# Replacements in a nanobody against acyl carrier protein

The surface this nanobody covers is a mostly helical face of a bacterial acyl carrier protein, where hydrophobic side chains lie beside acidic ones. All structures and binding outcomes here are computed, and none has been checked by experiment.

Target: MTNLTRDDVLQTVRRLIVEVVGDDLDMTGPIELATSFGRDLELESIEFVALAEKLQQHYGDAVDFTAWLADKDLDEIIALTVGDLVEYIAACRS

Starting nanobody: EVQLVESGGGLVQAGDSLRLSCTASGRISSGYIMAWFRQAPGKEREFVSVILAALGITDYADSVRGRFSISADSAKNTVYLQMNSLKPEDTAVYYCAVTSRGLFFLTRREGVYDHWGQGTQVTVSS

The predicted pose of the binder on its target:
């Protein structure tokens, strides 16, 4: 796994989060690997579903977010970070 | 406006099964979270189960885990609660609830839910 692969994934994840959430992110600062979807971004269920759909469309058959989330307890899903997502996507593409 | 109607309640014996249904009228998005709560006589309403069908995410209260199963039929705007191995302590009015804009990590808390059904009585005799 190279830093360029993770950087490309992070850049894509950032862009798609901005598309879902909008300009409110200027008030919270930059999206980083440690940023939590629930705690920091405070995504509503509809926004989280929209993000998952955009990511699935972008990465196609290389990823399966429903399967990835099915392995997790609700507490783990609530605690998900941008970094967790980046690592999952990067692992699927390698 | 979303309206919720529960059905399937009744009187059963301990060990029996029941299947509750909750049908939503009006427009609901694929991102809605739908849940079951229950209230036994003299007790506070408590969380039973929740589903976010769009992503296959479910959760259960510890007291029902392994016995109850939540599922959804999005074509019918309906959520089901399959209740197996029923016990007298499962006796309660069961309510379905939905939130359109609630924060994902607060789904167990009743205050997150915007719309509630009228409830259906489940009575489990020993």
């Amino acid at each position: 796994m190279t830093n360029l692969t993770r950087d490309d994934v992070l850049q894509t994840v950032r862009r798609l989060i901005v598309e879902v959430v909008g300009d409110d992110l200027d008030m919270t600062g930059p999206i980083e690997l440690a940023t939590s979807f629930g705690r920091d971004l405070e995504l509503e269920s509809i926004e989280f579903v929209a993000l998952a759909e955009k990511l699935q469309q972008h990465y196609g058959d290389a990823v399966d977010f429903t399967a990835w989330l099915a392995d997790k307890d609700l507490d783990e899903i609530i605690a998900l970070t941008v970094g967790d997502l980046v690592e999952y996507i990067a692992a699927c593409r390698s | 406006e979303v309206q919720l109607v529960e059905s399937g309640g009744g009187l059963v014996q301990a060990g029996d099964s029941l299947r509750l249904s909750c049908t939503a009228s009006g427009r609901i998005s694929s991102g809605y979270i739908m849940a079951w709560f229950r209230q036994a006589p003299g007790k506070e309403r408590e969380f039973v189960s929740v589903i976010l069908a769009a992503l296959g995410i479910t959760d259960y209260a510890d007291s029902v885990r392994g016995r109850f199963s939540i599922s959804a039929d999005s074509a019918k705007n309906t959520v089901y609660l399959q209740m197996n191995s029923l016990k007298p302590e499962d006796t309660a009015v069961y309510y379905c609830a939905v939130t359109s804009r609630g924060l994902f990590f607060l789904t167990r808390r009743e205050g997150v839910y915007d719309h509630w059904g009228q409830g259906t009585q489940v009575t489990v005799s020993s």

Numbering is sequential along each chain rather than by an antibody scheme. Replaced residues are the binder's, and the partners they touch are the target's. Each trial modifies the current lead, initially the starting nanobody.

## Trial 1: L103K

Problem: Leu103 in CDR3 rests against the target's Glu42. Is L103K predicted to gain or lose affinity?

Solution: Neither, so the lead stands. Lysine touches Glu42 without forming a salt bridge, and the binder's Ser100 gains a backbone hydrogen bond to Ser45, to no net benefit.

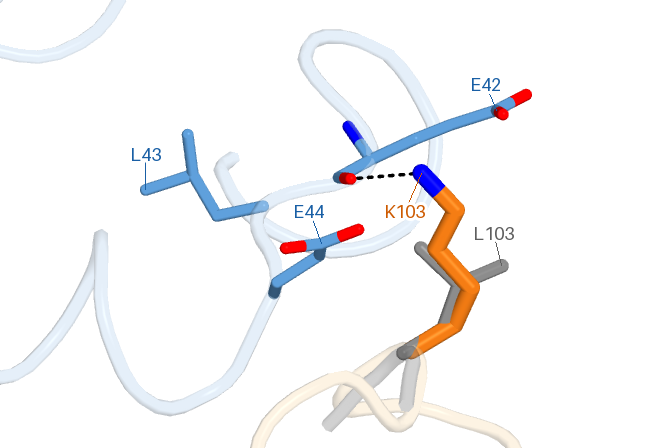
L103K near Glu42, Leu43 and Glu44, with the old side chain gray, the new one orange and target residues blue. Dashes in these pictures mark polar contacts in a single prediction; the text counts only contacts that most of the models share.

## Trial 2: L103R

Problem: Is L103R, at the same Glu42 contact, harmful or helpful?

Solution: Neither, by prediction, and it is not kept. Arginine does form a salt bridge with Glu42, but competition from water may leave such a pair worth little.

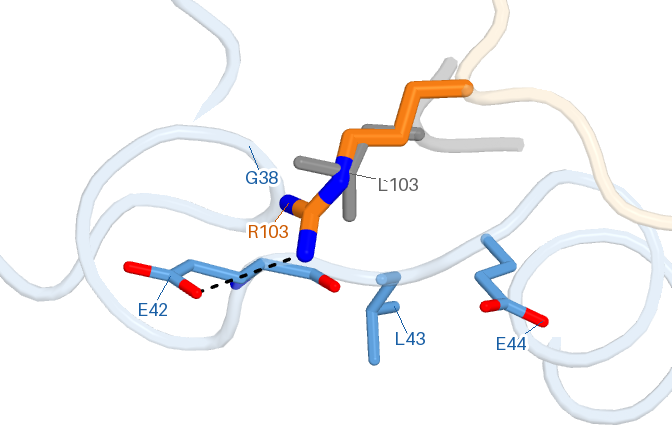
L103R with Gly38, Glu42, Leu43 and Glu44.

## Trial 3: G31H and L103I

Problem: Gly31 in CDR1 hydrogen-bonds to Ser45 through its backbone, and Leu103 touches Glu42. Do G31H and L103I bring about stronger binding?

Solution: No, predicted binding matches the current lead, which stays. His31 keeps the bond and reaches Ile46 and Val49, while Ile103 only grazes Glu42 and Leu43. A gain and a loss may cancel.

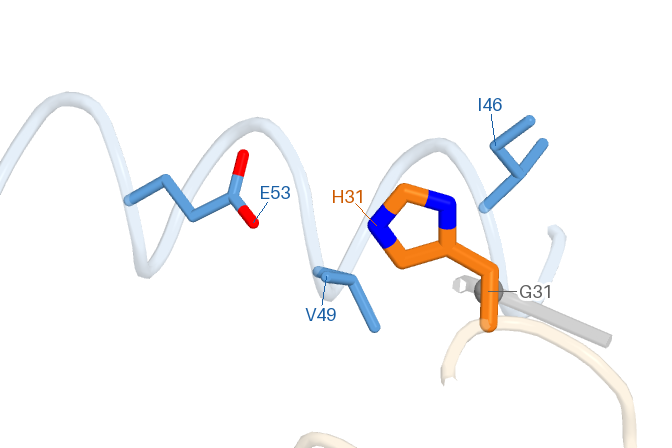
G31H near Ile46, Val49 and Glu53.

## Trial 4: R101S and G102F

Problem: In CDR3, Arg101 forms a salt bridge with Glu44, and Gly102 brushes Glu44 and Ser45. Would you expect R101S with G102F to help engagement?

Solution: No, modelled engagement seems unaffected, and neither is kept. Ser101 hydrogen-bonds to Glu44, Ser45 and the Ile46 backbone, and Phe102's backbone bonds to Ser45. These bonds may simply offset the lost bridge.

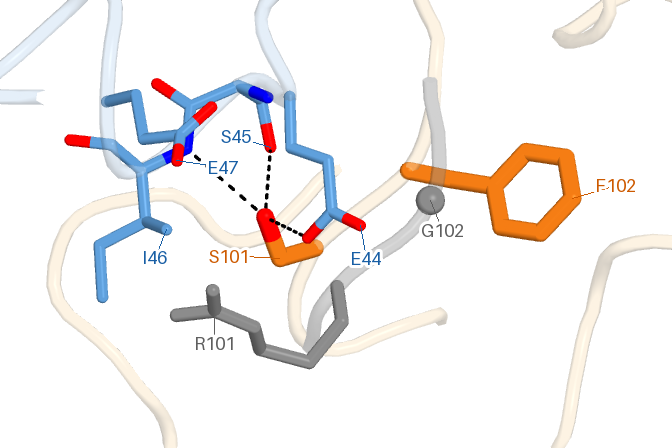
R101S and G102F beside Glu44, Ser45, Ile46 and Glu47.

## Trial 5: Y32I and D59S

Problem: Tyr32 in CDR1 has no lasting partner, and Asp59 in CDR2 lies against Leu74. What are Y32I and D59S likely to do to binding?

Solution: Likely nothing, so the lead is unchanged. Ile32 also lacks a partner, and Ser59 still meets Leu74. The binder's Arg101 loses its salt bridge as its Ser100 gains a bond to Ser45, perhaps an even trade.

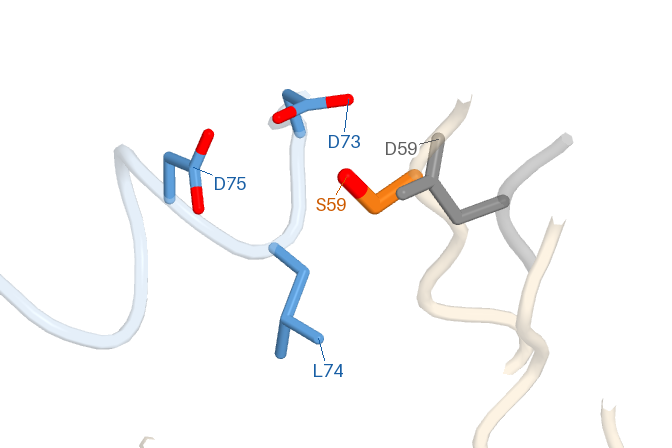
D59S near Asp73, Leu74 and Asp75.

## Trial 6: G31A and L106D

Problem: Gly31 offers only its backbone bond to Ser45, and Leu106 in CDR3 makes no consistent contact. Do G31A and L106D make this a weaker binder?

Solution: Not weaker but stronger, by prediction, and this becomes the current lead. Ala31 keeps the bond and adds Ile46 and Val49, while Asp106 skims Ile78. In the binder's CDR3, Ser100 gains backbone bonds to Ser45, Leu103 moves from Glu42 to Ser45, and Arg101 loses its salt bridge. The loop may sit better, but neither replacement can be credited alone.

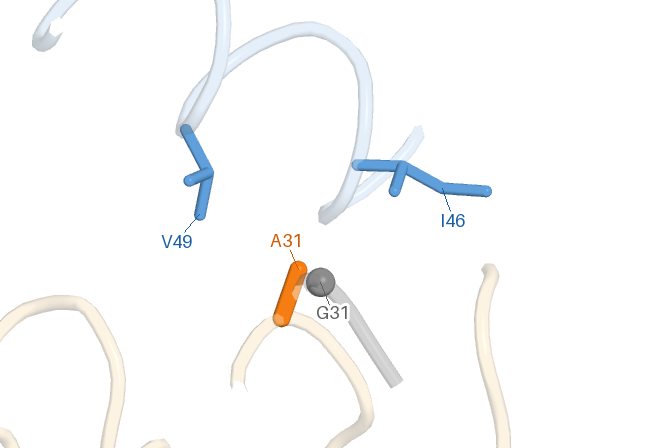
G31A with Ile46 and Val49.

## Trial 7: D59N and D106E

Problem: Asp59 touches Leu74, and Asp106 skims Ile78. Does a variant with D59N and D106E gain or lose affinity?

Solution: It loses predicted affinity and is dropped. Asn59 retains Leu74, but Glu106 has no steady partner, and the binder's Arg101 and Leu103 lose Glu44 and Ser45, respectively. The longer acid may unsettle CDR3, though Asn59 could contribute.

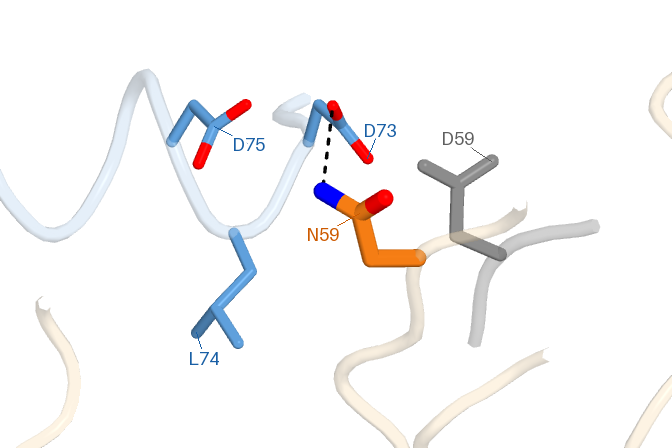
D59N beside Asp73, Leu74 and Asp75.

## Trial 8: L103Y and F104M

Problem: Leu103 now contacts Ser45, Phe48 and Ile77, while Phe104 nestles among Phe37, Gly38, Leu43, Phe48, Ile77 and Ile78. Are L103Y and F104M harmful or helpful?

Solution: Harmful, according to the prediction, so both are discarded. The binder shifts: Tyr103 lies along Glu42, Leu43 and Glu44, Met104 keeps only Phe48, and the binder's Arg108 loses Leu74 and its salt bridge with Asp75. The pair probably fills the hydrophobic pocket poorly.

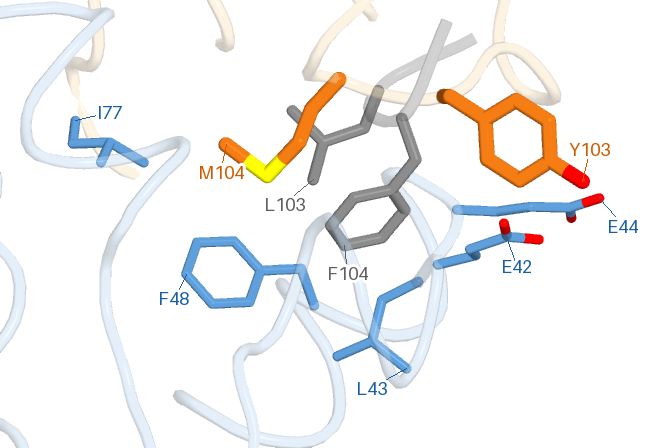
F104M and L103Y with Glu42, Leu43, Glu44, Phe48 and Ile77, the old binder laid onto the new pose.

## Trial 9: G56P

Problem: Gly56 in CDR2 lightly touches Thr66 and Ala70. Does G56P bring about stronger binding?

Solution: No, predicted binding weakens, and glycine stays. Pro56 settles against Thr66, to which the binder's Leu55 gains a backbone hydrogen bond. These contacts do not explain the decline; proline may strain a turn that suits glycine.

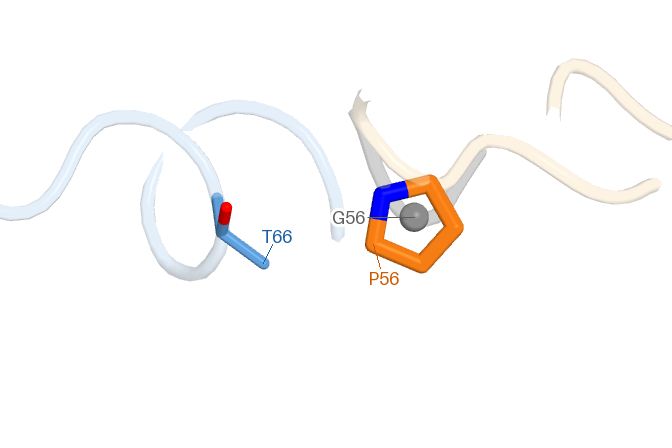
G56P beside Thr66.

## Trial 10: S100Y

Problem: Ser100 in CDR3 bonds to Ser45 through its backbone and contacts Ile46. Would you expect S100Y to help engagement?

Solution: No, computed engagement is about the same, and serine is retained. Tyr100 loses the bonds and only brushes Glu44, Ser45 and Ile46, suggesting those bonds are dispensable.

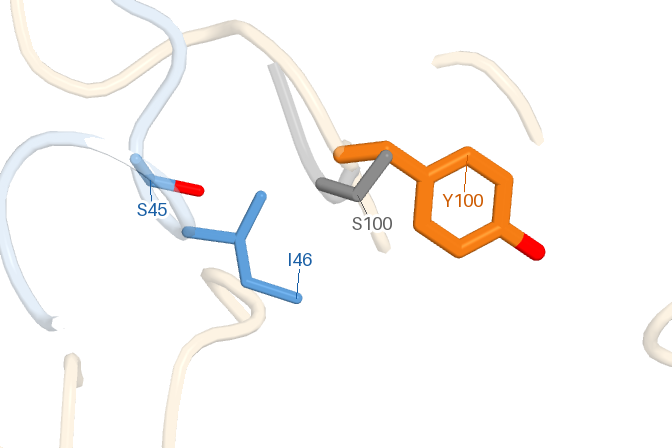
S100Y near Ser45 and Ile46.

## Trial 11: F104I

Problem: Phe104 occupies the pocket running from Phe37 and Leu43 to Phe48 and Ile78. What is F104I likely to do to binding?

Solution: Likely diminish it, so phenylalanine stays. Ile104 holds only Phe48, and the binder's Leu103 slips from Ser45 and Phe48 toward Glu42 and Glu44. Hydrophobicity alone seems insufficient: a short, branched side chain apparently cannot span the pocket as the ring does.

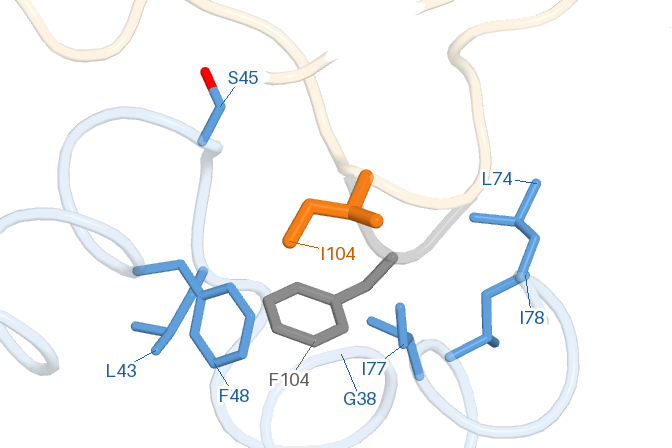
F104I with Gly38, Leu43, Ser45, Phe48, Leu74, Ile77 and Ile78.

## Trial 12: I33F and S100L

Problem: Ile33 in CDR1 rests on Ser45, while Ser100 bonds to Ser45 and touches Ile46. Do I33F and S100L make this a weaker binder?

Solution: Yes, a weaker one is predicted, and the lead stands. Phe33 only grazes Ser45, Leu100 keeps the bonds but loses Ile46, and the binder's Arg101 leaves Glu44. Since position 100 tolerates tyrosine, the ring at 33 is the likelier cause, though it is not tested alone.

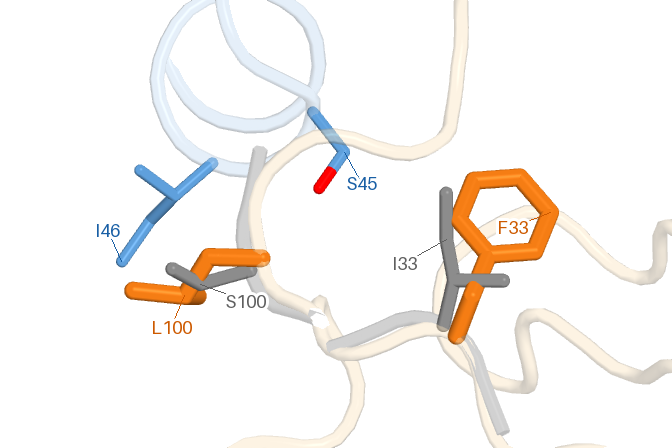
S100L and I33F around Ser45 and Ile46.

## Trial 13: L55R and F105V

Problem: Leu55 in CDR2 sits against Phe48, Val49 and Leu69, and Phe105 in CDR3 brushes Ile78. Do L55R and F105V gain or lose affinity?

Solution: They lose a great deal of predicted affinity and are rejected. The variant cannot be placed reliably, so its contacts are unknown. Forcing a charge into Leu55's hydrophobic patch is a plausible cause, but Val105 may share responsibility.

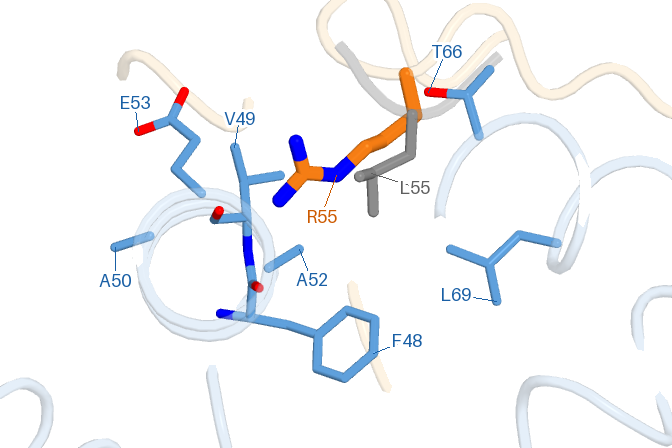
L55R near Phe48, Val49, Ala52 and Leu69, the variant laid onto the earlier design's pose.

## Trial 14: A31N

Problem: Ala31 touches Ile46 and Val49, and its backbone bonds to Ser45. Is A31N harmful or helpful?

Solution: Harmful, in the prediction, so alanine remains. Asn31 keeps both hydrophobic neighbors but loses the bond. Its amide may suit them poorly, although the polar His31 appears tolerated in trial 3, so polarity alone is an incomplete explanation.

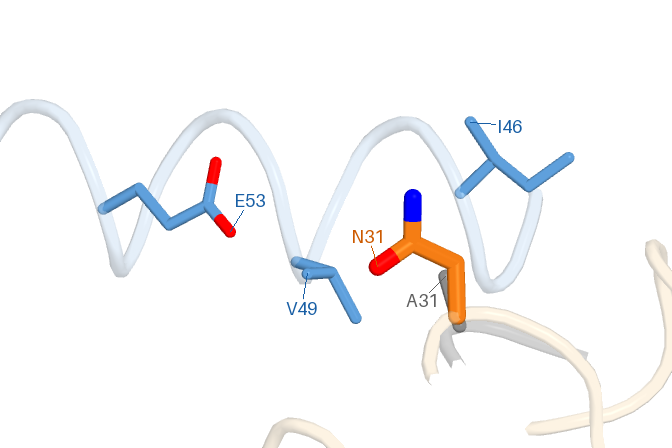
A31N near Ile46, Val49 and Glu53.

## Trial 15: T107P

Problem: Thr107 in CDR3 makes glancing contact with Leu74. Does T107P bring about stronger binding?

Solution: Yes, stronger binding is predicted, and this becomes the current lead. Pro107 rests firmly on Leu74, although the binder's Phe104 gives up Ile77. The nonpolar ring probably suits leucine and may also stiffen the loop in a useful shape.

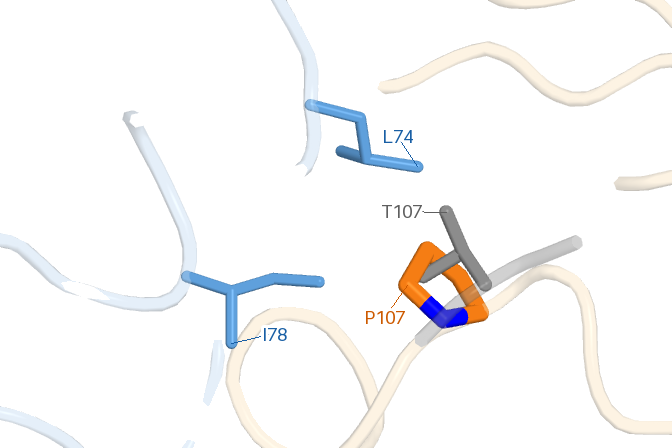
T107P with Leu74 and Ile78.

## Trial 16: I33P and F105D

Problem: Ile33 contacts Ser45, and Phe105 now just brushes Glu42. Would you expect I33P with F105D to help engagement?

Solution: Yes, they are predicted to help, and both join the current lead. Pro33 keeps Ser45, while Asp105 has no lasting partner. Backbone bonds to Ser45 form from the binder's Gly102 and Leu103, as its Ala31 and Ser100 each lose one. Proline may brace CDR1 and aspartate may suit an exposed position, but their effects cannot be separated.

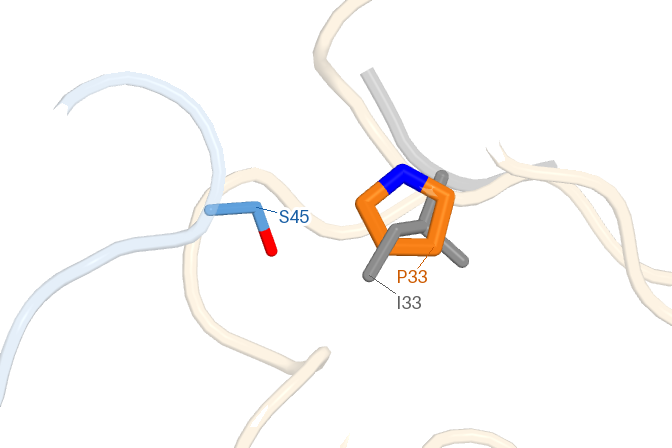
I33P beside Ser45.

## Trial 17: I57V and F104I

Problem: Ile57 in CDR2 touches Ile77, and Phe104 contacts Phe37, Gly38, Leu43, Phe48 and Ile78. What are I57V and F104I likely to do to binding?

Solution: Likely diminish it greatly, so neither is kept. Val57 retains Ile77 and adds Leu74, but Ile104 meets only Glu42 and Leu43. The binder's Pro33 loses Ser45, and its Leu55 loses Leu69. Given trial 11, the vacated pocket probably matters, and Val57 may deepen the loss.

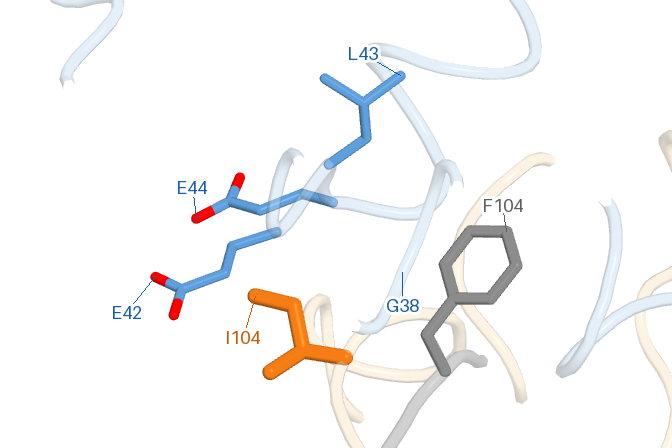
F104I with Gly38, Glu42, Leu43 and Glu44, the old binder laid onto the new pose.

## The resulting design

The best design is that of trial 16, carrying G31A, I33P, F105D, L106D and T107P. It is predicted to bind far better than the starting nanobody, with a confidently modelled interface.

Final nanobody: EVQLVESGGGLVQAGDSLRLSCTASGRISSAYPMAWFRQAPGKEREFVSVILAALGITDYADSVRGRFSISADSAKNTVYLQMNSLKPEDTAVYYCAVTSRGLFDDPRREGVYDHWGQGTQVTVSS

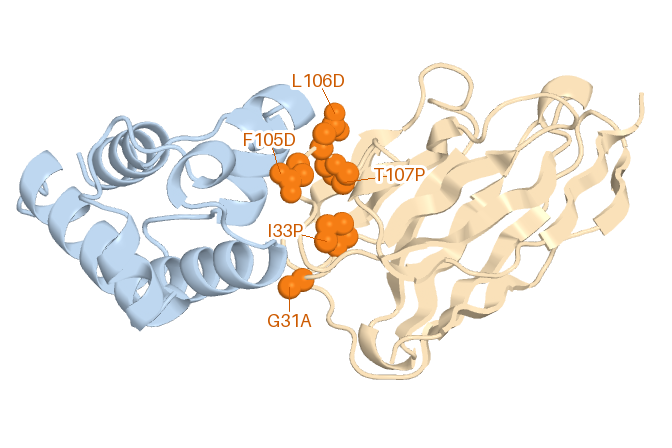
The whole final complex, with the target pale blue, the binder pale orange and side chains that differ from the start as orange spheres.

## What this target wants

The predictions favor hydrophobic coverage, most clearly the binder's aromatic Phe104 in the pocket lined by the target's Phe37, Gly38, Leu43, Phe48 and Ile78. The binder's Leu103 adjoins it on Phe48 and Ile77, Leu55 covers Phe48, Val49 and Leu69, and Ile57 meets Ile77.

Around this core they favor compact binder residues: Ala31 against Ile46 and Val49, Pro107 against Leu74, and glycine at 56. Pro33 and aspartates at 105 and 106 are supported only as parts of pairs. The target's Ser45 takes backbone hydrogen bonds, though which binder residues supply them can vary. The binder's Arg108 pairs with Asp75, but adding a salt bridge to Glu42 brings no predicted gain.

The predictions argue against isoleucine at binder position 104, proline at 56 and asparagine at 31, and, less certainly, against a charge at 55 or a bulky ring at 33.